Side-chain changes in an antibody Fv against ferredoxin

The target is ferredoxin: MGDRWHVEVDRSVCIGSGMCVGTAPDGFTLDTARQSHPTHPETDAAEKILEAAESCPVEAITLTLLGSGEVVFPPED

The starting antibody Fv has these heavy and light chains: VH: EVQLVESGGGLVKPGGSLRLSCAASGFTFFFYNMHWVRQTPEKRLEWVATIQGHGDYTQFPDSVKGRFTISRDNAKNSLYLQMNSLRAEDTAVYYCARIGVDEDGYYYYGMGVWGQGTTVTVSS VL: DIVMTQTPLSLSVTPGQPASISCKSSQRPRRKNRILILNWYLQKPGQSPQLLIYYVSNRASGVPDRFSGSGSGTDFTLKISRVEAEDVGVYYCMQALKRPHTFGGGTKVEIK

Predicted complex (target, then binder):
């Protein structure tokens, strides 16, 4: 029933914080070099996934609505 | 104990080249983003380069882009800075640095661990 | 480039007295709730720099609680509640909000 999101992690920016996996363990996975990847790149909207994006210190995570492509995170300034 | 030990500094003429090394120990090297930071004779600190754990992504300020290359050998726990077309303004103490880790095990951006530095002098 | 301006350039402090160091950035973060990568480093005489404070206000491991950081927007402050002899050195702020990552010019703290 809720929105569906595309979840993208910018590998050129990621520092391997671990915060996204700690915040949303079902939504993100660290690879063997400790780089974060969405477990499911297209997923149901979830508060924990947004919280993970917000807590990323280098803002490597982008969330967009499937269908429209409207940006959910990061918000416009 | 986490340690970073730089080497390879020396005296070089303008236009010359030099390769710096940083030997890492006491942590899983390939998990960590690494940096080079230099300190000028005037004691100013300048960020020089960043490399991610896999070595796939690197970043440089415009002042050294195209002249410097950062690389790593994860099998040898070693970080490198290749410096070409050196200028007098590149004279500095060069530090390698690792990102920080908090008490919960999360990494944070910053130079959490520093080596002792290696001195590069570019002079006629 | 973001310019980080530190004031004062030097402090001479009587032991046990407080000290306060200001760092101003030439640009502010675009987002109100963004994590601010604004860090403080201390370089003691003859040593490499060491991290004191990360993300404005978090003390790095082993840093005494007499060190505190605060700030928002473009204005950031490092405070030492009671300066001790071991606190002598040059303090630098650093931003990584925007590339290139830049340091302040440093504040030298001496014991009077």
């Amino acid at each position: 029933m809720g929105d569906r999101w595309h979840v993208e992690v910018d590998r050129s920016v990621c520092i391997g914080s671990g915060m996204c996996v700690g915040t949303a363990p079902d939504g993100f996975t660290l690879d063997t070099a400790r780089q974060s990847h969405p477990t499911h790149p297209e997923t149901d909207a979830a508060e924990k996934i947004l919280e993970a994006a917000e807590s990323c210190p280098v803002e490597a995570i982008t969330l967009t609505l499937l269908g429209s492509g409207e940006v959910v995170f990061p918000p416009e300034d | 104990e986490v340690q970073l030990v730089e080497s390879g500094g020396g005296l070089v003429k303008p236009g010359g080249s030099l390769r710096l090394s940083c030997a890492a120990s006491g942590f899983t090297f390939f998990f960590y983003n690494m940096h080079w930071v230099r300190q000028t004779p005037e004691k100013r600190l300048e960020w020089v380069a960043t490399i991610q754990g896999h070595g796939d992504y690197t970043q440089f300020p415009d002042s050294v882009k195209g002249r410097f290359t950062i690389s790593r050998d994860n099998a040898k726990n070693s970080l490198y800075l290749q410096m070409n077309s050196l200028r007098a303004e590149d004279t500095a103490v060069y530090y390698c640095a690792r990102i920080g880790v908090d008490e919960d095990g999360y990494y944070y951006y910053g130079m959490g661990v520093w080596g002792q530095g290696t001195t590069v002098t570019v002079s006629s | 480039d973001i310019v980080m301006t530190q004031t004062p350039l030097s402090l001479s402090v009587t032991p046990g007295q407080p000290a306060s160091i200001s760092c101003k950035s030439s640009q502010r973060p675009r987002r109100k709730n963004r994590i601010l990568i604004l860090n403080w480093y201390l370089q003691k005489p003859g040593q490499s720099p060491q991290l004191l404070i990360y993300y404005v206000s978090n003390r790095a491991s082993g840093v005494p609680d007499r060190f505190s950081g605060s700030g928002s927007g473009t204005d950031f402050t490092l405070k030492i509640s009671r300066v001790e002899a071991e606190d002598v050195g040059v303090y630098y702020c650093m931003q990584a909000l925007k590339r290139p990552h830049t340091f302040g010019g440093g504040t030298k703290v001496e014991i009077k």

The site is mostly loops. The heavy chain covers target residues Arg11 to Met19 and Ala33 to Gln35, while the light chain meets target Ser55 to Glu59 and the tail near Pro75. Each chain is numbered sequentially, without an antibody numbering scheme. Nothing here was measured: every structure and outcome is a prediction. Each mutant is compared with its parent, the best design so far.

Would a mutant with isoleucine in place of heavy Phe30 and leucine in place of heavy Tyr109 be preferred over the parent, whose rings touch target Ala33 and Ile15, respectively?

Yes, it is predicted to bind far better, and both changes are kept. The new residues touch the same partners, while hydrogen bonds appear from heavy Asn33 to the target Cys14 backbone and from heavy His54 to target Asp31. Smaller hydrophobic side chains may let the loops settle closer, though neither change can be credited alone.

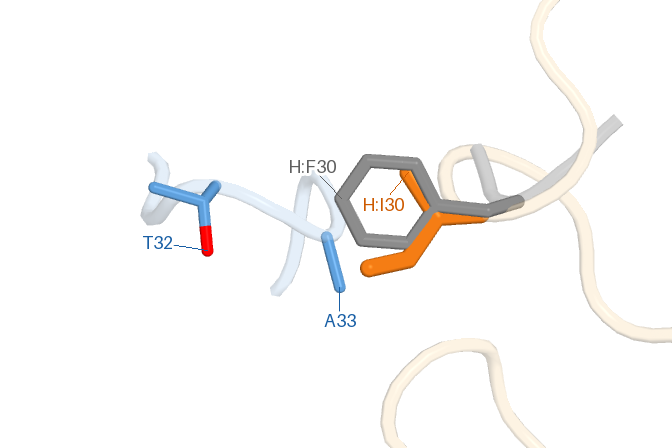
Isoleucine (orange) in place of heavy Phe30 (gray), with target Thr32 and Ala33 in blue. In every panel, a dashed line is a polar contact in that particular model; a bond that most other predictions lack is treated as absent in the text.

Is there a gain, a loss or no change from leucine in place of light Tyr55, which rests against target Pro57?

A large predicted loss, so the parent stays. Leucine finds no lasting contact, and heavy Asn33 loses its hydrogen bond to target Cys14. Aromatic rings stack well on proline, and leucine probably lacks the reach and flat face to do so.

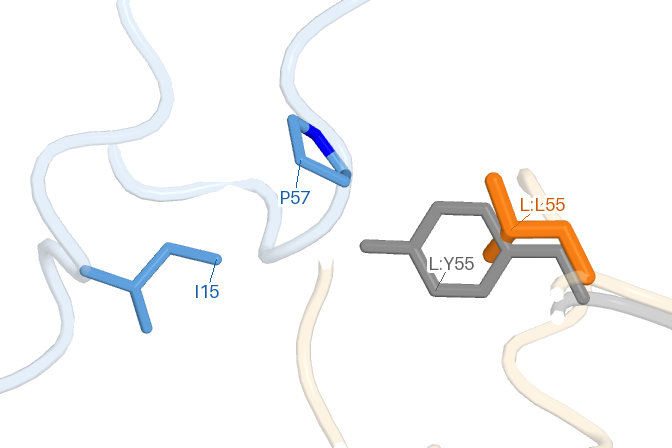
Leucine in place of light Tyr55, with target Ile15 and Pro57.

Heavy Tyr106 lies against target Gly18 and Met19, and light Arg30 grazes target Asp77. With glycine in place of the tyrosine and histidine in place of the arginine, would the antibody lose grip?

Yes, its predicted grip loosens greatly, and the parent stays. No reliable bound arrangement emerges. Glycine removes a packing surface and may make the loop floppier, but the histidine could share the blame.

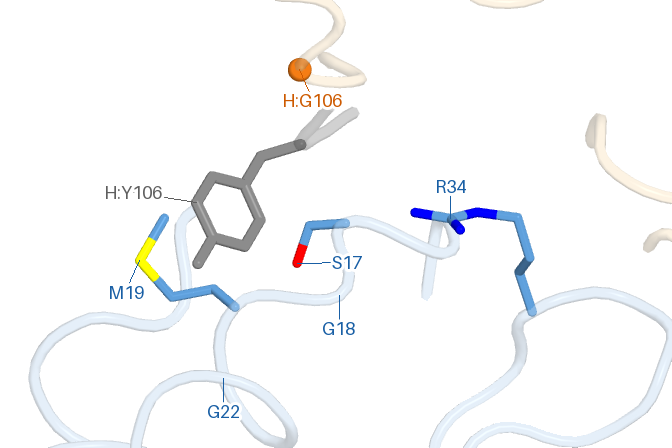
Glycine in place of heavy Tyr106, with target Ser17, Gly18, Met19, Gly22 and Arg34.

Heavy Tyr107 touches target Gly16, Ser17 and Arg34, and its backbone hydrogen-bonds to that of Ser17. Is aspartate in its place better, worse or a tie?

Far worse in the prediction, and it is dropped. The antibody can no longer be placed on the target with confidence. Although a target arginine is nearby, a short, charged side chain probably cannot replace the ring's packing and is costly to bury.

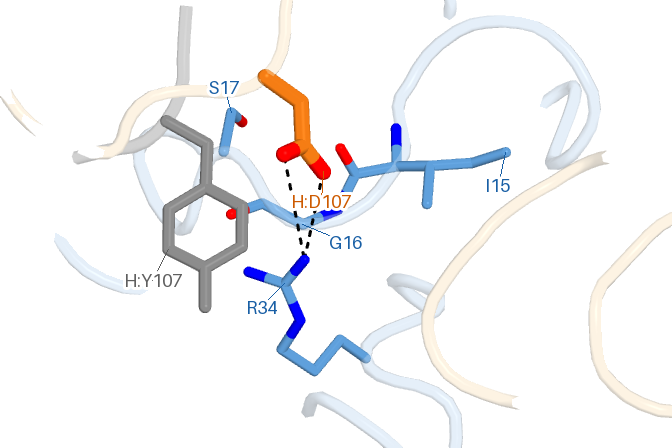
Aspartate in place of heavy Tyr107, with target Ile15, Gly16, Ser17 and Arg34.

Light Ile35 contacts target Ser55 and Pro57, and light Arg99 brushes target Ser12 and Val13. Would threonine in place of Ile35, with isoleucine in place of Arg99, be preferred?

No, the parent is predicted to bind better and is retained. Neither new residue holds a steady contact, and heavy Gln59 loses a hydrogen bond to the target Ser12 backbone. Lost hydrophobic cover on target Pro57 is a plausible cause, but the two changes are not separated.

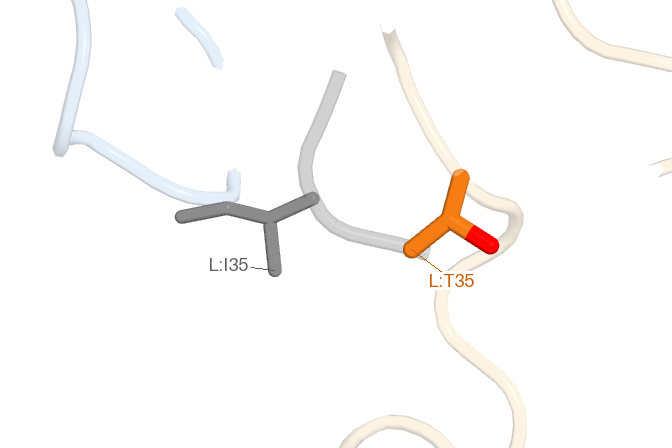
Threonine in place of light Ile35, with the parent laid onto the new pose and no target residue close enough to draw.

Heavy Tyr106 touches target Gly18 and Met19. Light Arg31 forms a salt bridge with target Glu59, hydrogen-bonds to the target Glu54 backbone and lies against target Phe73 and Pro75. Gain, loss or no change from leucine in place of Tyr106 and asparagine in place of Arg31?

A predicted loss, and neither is kept. Leucine retains both partners. Asparagine hydrogen-bonds to target Glu59 and touches Pro75, but the arginine's other interactions are gone, and heavy Asn33 leaves target Ile15. Losing the charge pair may matter, as may losing the ring.

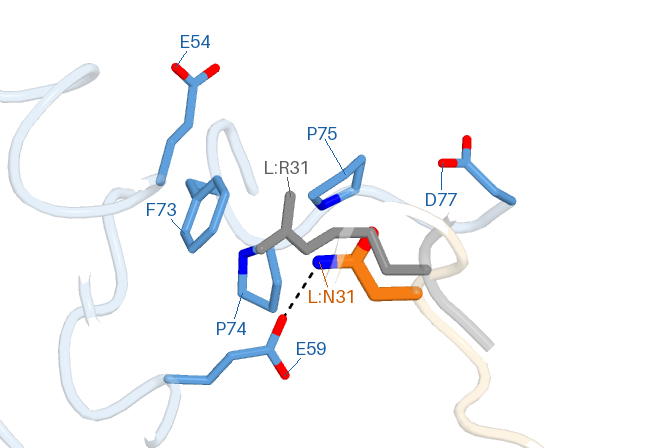
Asparagine in place of light Arg31, with target Glu54, Glu59, Phe73, Pro74, Pro75 and Asp77.

Would the antibody lose grip with glutamine in place of heavy Gly105, whose backbone hydrogen-bonds to target Arg34?

Yes, its grip is expected to loosen sharply, so glycine stays. The mutant has no trustworthy bound structure from which to read contacts. The loop may need a backbone shape that glycine adopts easily, or may lack room for a side chain.

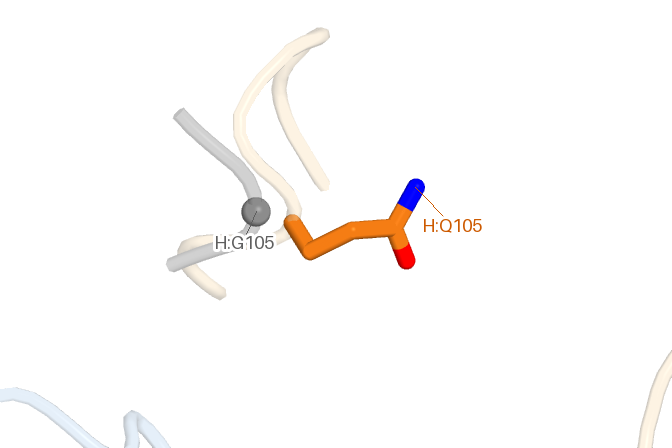
Glutamine in place of heavy Gly105, with no target residue close enough to draw.

Is it better, worse or a tie with threonine in place of heavy Phe31, which sits against target Ala33 and Arg34?

Better, by prediction, and this mutant becomes the parent. Threonine touches both residues too, although heavy Asn33 loses contact with target Ile15. The contacts do not explain the gain; perhaps a small polar group sits more comfortably beside the target arginine.

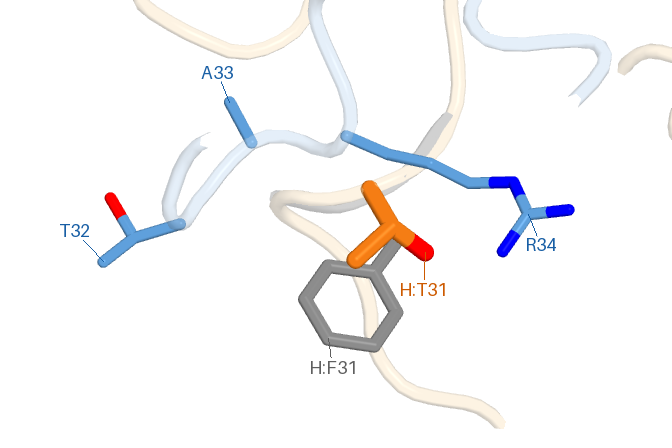
Threonine in place of heavy Phe31, with target Thr32, Ala33 and Arg34.

Heavy Tyr57 lies along target Arg11 and Ser12. Would tryptophan in its place be preferred?

No, neither is predicted to bind better, so tyrosine remains. Tryptophan meets the same residues, which suggests that either aromatic face serves and the extra area adds little.

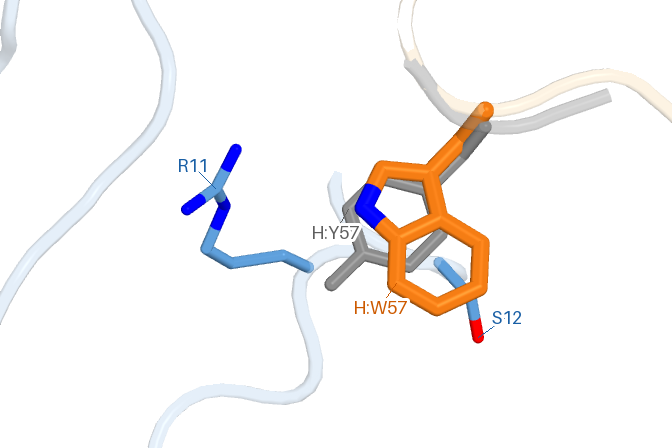
Tryptophan in place of heavy Tyr57, with target Arg11 and Ser12.

Gain, loss or no change from asparagine in place of heavy Tyr106, which covers target Gly18 and Met19?

A computed loss, and the parent stands. Asparagine touches target Met19 but no longer Gly18. Glycine leaves its backbone exposed, and a broad ring probably covers that surface better than a short amide.

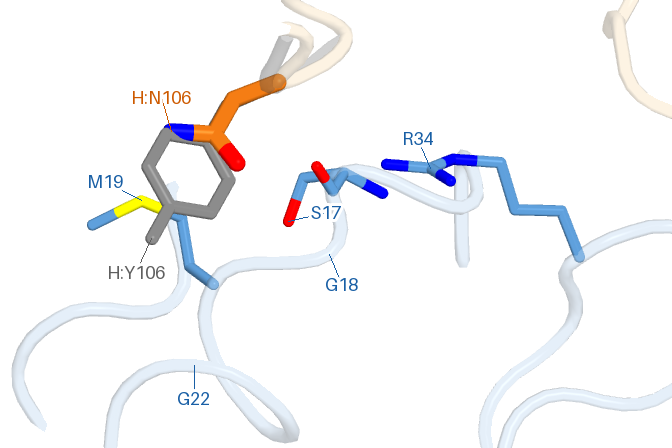
Asparagine in place of heavy Tyr106, with target Ser17, Gly18, Met19, Gly22 and Arg34.

In this parent, heavy Tyr107 touches target Gly16 and Arg34 and shares a backbone hydrogen bond with target Ser17. Would tryptophan in its place loosen the grip?

Yes, the modelled grip is much weaker, and the change is dropped. Tryptophan keeps those interactions, and both it and heavy Tyr106 now press against target Ser17. The contacts alone do not account for the loss, but the larger ring may strain the fit.

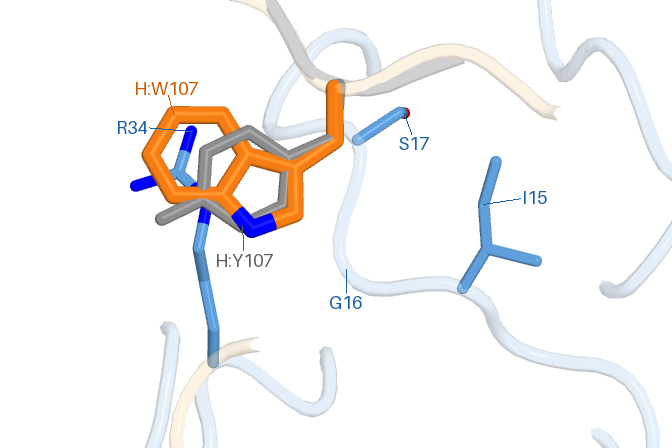
Tryptophan in place of heavy Tyr107, with target Ile15, Gly16, Ser17 and Arg34.

Is phenylalanine in place of heavy Tyr107, the same residue beside target Gly16, Ser17 and Arg34, better, worse or a tie?

Better in the prediction, and it is carried forward. Phenylalanine lies against all three and keeps the backbone hydrogen bond, while heavy Asn33 regains target Ile15. Only a hydroxyl has gone, so this spot seems to suit a single ring without a polar tip.

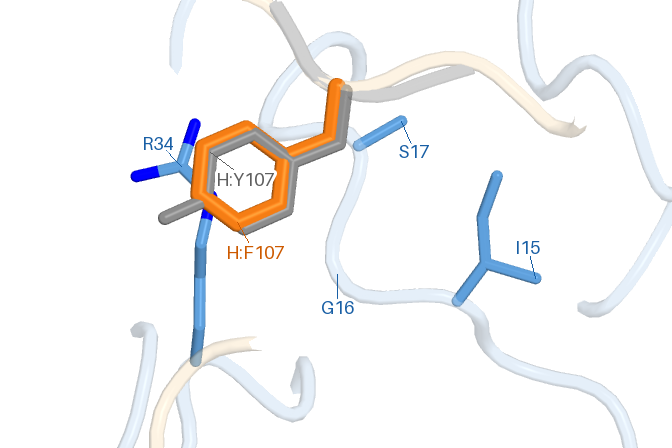
Phenylalanine in place of heavy Tyr107, with target Ile15, Gly16, Ser17 and Arg34.

Light Ile37 just reaches target Pro57 and Val58, and light Tyr55 rests on that proline. Would tryptophan in place of Ile37, with leucine in place of Tyr55, be preferred?

No, the parent is predicted to bind far better and stays. Tryptophan touches target Pro57 and hydrogen-bonds to its backbone, but the new leucine has no stable partner. Heavy Leu109 gains target Val58, while heavy Asn33 loses target Ile15. Given the earlier result for leucine alone, the missing tyrosine is the likely cause; tryptophan's own effect is unknown.

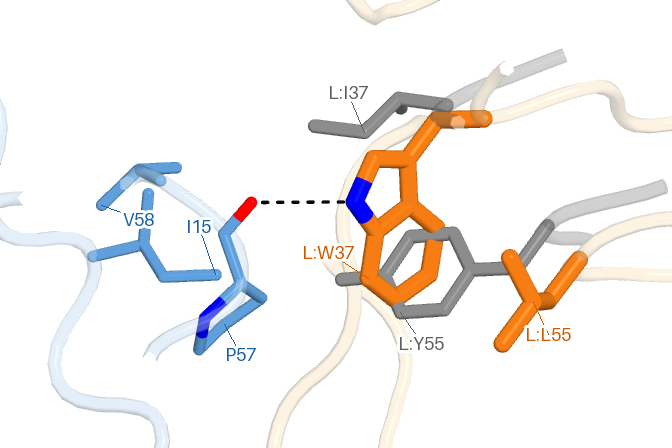
Tryptophan in place of light Ile37 and leucine in place of light Tyr55, with target Ile15, Pro57 and Val58.

Gain, loss or no change when the present parent takes only leucine in place of light Tyr55, the ring on target Pro57?

A large predicted loss, so tyrosine is kept. Leucine again makes no lasting contact, and this time nothing is lost elsewhere. That strengthens the inference that the ring's contact with the proline matters in itself.

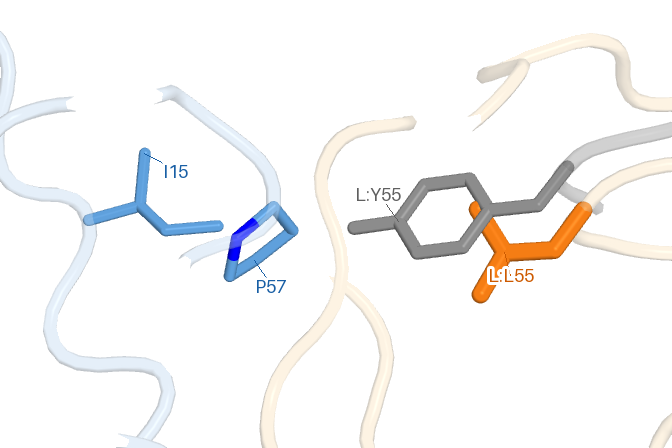
Leucine in place of light Tyr55, with target Ile15 and Pro57.

Would the antibody lose grip with lysine in place of light Arg34, which touches target Glu59?

No, its predicted grip is about the same, and the parent is retained. Lysine also touches the glutamate, so either long, positive side chain appears to suit this acidic neighbor.

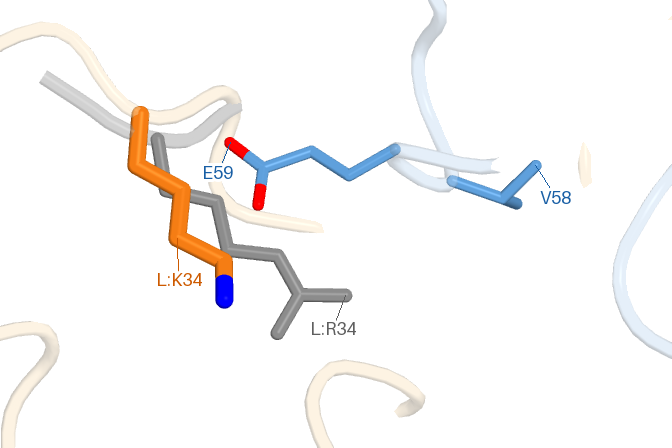
Lysine in place of light Arg34, with target Val58 and Glu59.

Is it better, worse or a tie with glutamine in place of heavy Phe107, which lies against target Gly16, Ser17 and Arg34?

Far worse, as computed, so phenylalanine stays. Glutamine still touches target Gly16 and Arg34 and keeps the backbone hydrogen bond to Ser17, but loses its packing against that serine. A flexible polar chain is probably a poor substitute for a flat, nonpolar ring.

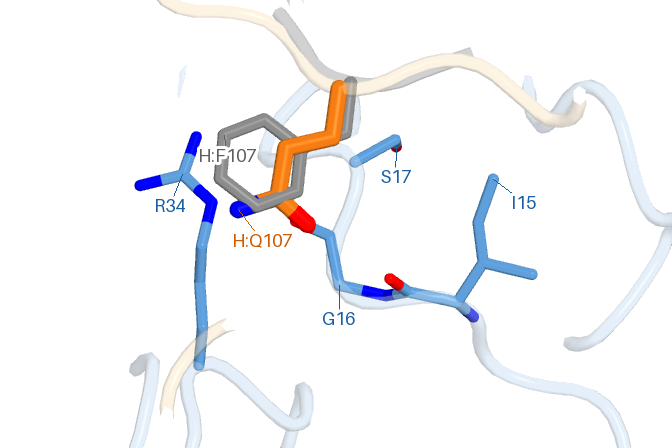
Glutamine in place of heavy Phe107, with target Ile15, Gly16, Ser17 and Arg34.

The best design overall carries heavy Ile30, Thr31, Phe107 and Leu109, with the light chain unchanged. It is predicted to bind far better than the start, and its interface is modelled with confidence.

Its sequence is: VH: EVQLVESGGGLVKPGGSLRLSCAASGFTFITYNMHWVRQTPEKRLEWVATIQGHGDYTQFPDSVKGRFTISRDNAKNSLYLQMNSLRAEDTAVYYCARIGVDEDGYFYLGMGVWGQGTTVTVSS VL: DIVMTQTPLSLSVTPGQPASISCKSSQRPRRKNRILILNWYLQKPGQSPQLLIYYVSNRASGVPDRFSGSGSGTDFTLKISRVEAEDVGVYYCMQALKRPHTFGGGTKVEIK

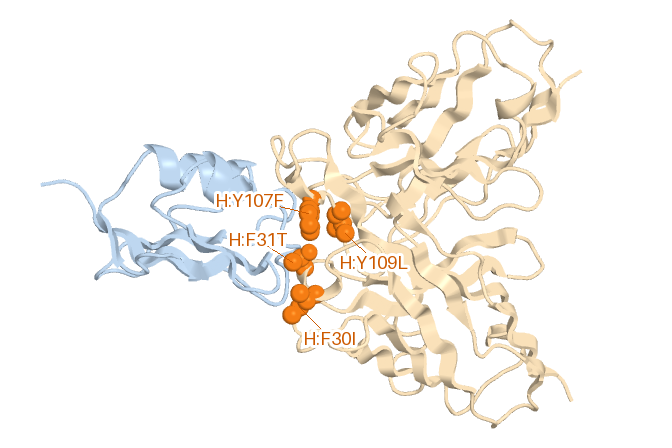
The final complex, with ferredoxin pale blue, the antibody pale orange and the side chains that differ from the start as orange spheres.

What does this target want from a binder?

Over target Gly16 to Met19 and Arg34, the predictions favor glycine at heavy 105, tyrosine at heavy 106 and phenylalanine at heavy 107. Nearby they favor smaller side chains over rings: threonine at heavy 31 and, tested only as a pair, isoleucine at heavy 30 and leucine at heavy 109. Heavy 57 accepts tyrosine or tryptophan. Heavy Gln52 and Gln59 hydrogen-bond to the target backbone around Ser12, and heavy His54 to target Asp31, though none of these was varied.

On the light chain, the predictions favor Tyr55 against target Pro57, and either arginine or lysine at light 34. Paired changes suggest, less firmly, keeping light Ile35 on that proline and light Arg31 opposite target Glu59.

The predictions argue against aspartate, glutamine or tryptophan at heavy 107, glutamine at heavy 105, asparagine at heavy 106 and leucine at light 55. At heavy 107 especially, they favor a side chain of suitable size and polarity over one that merely touches the same residues.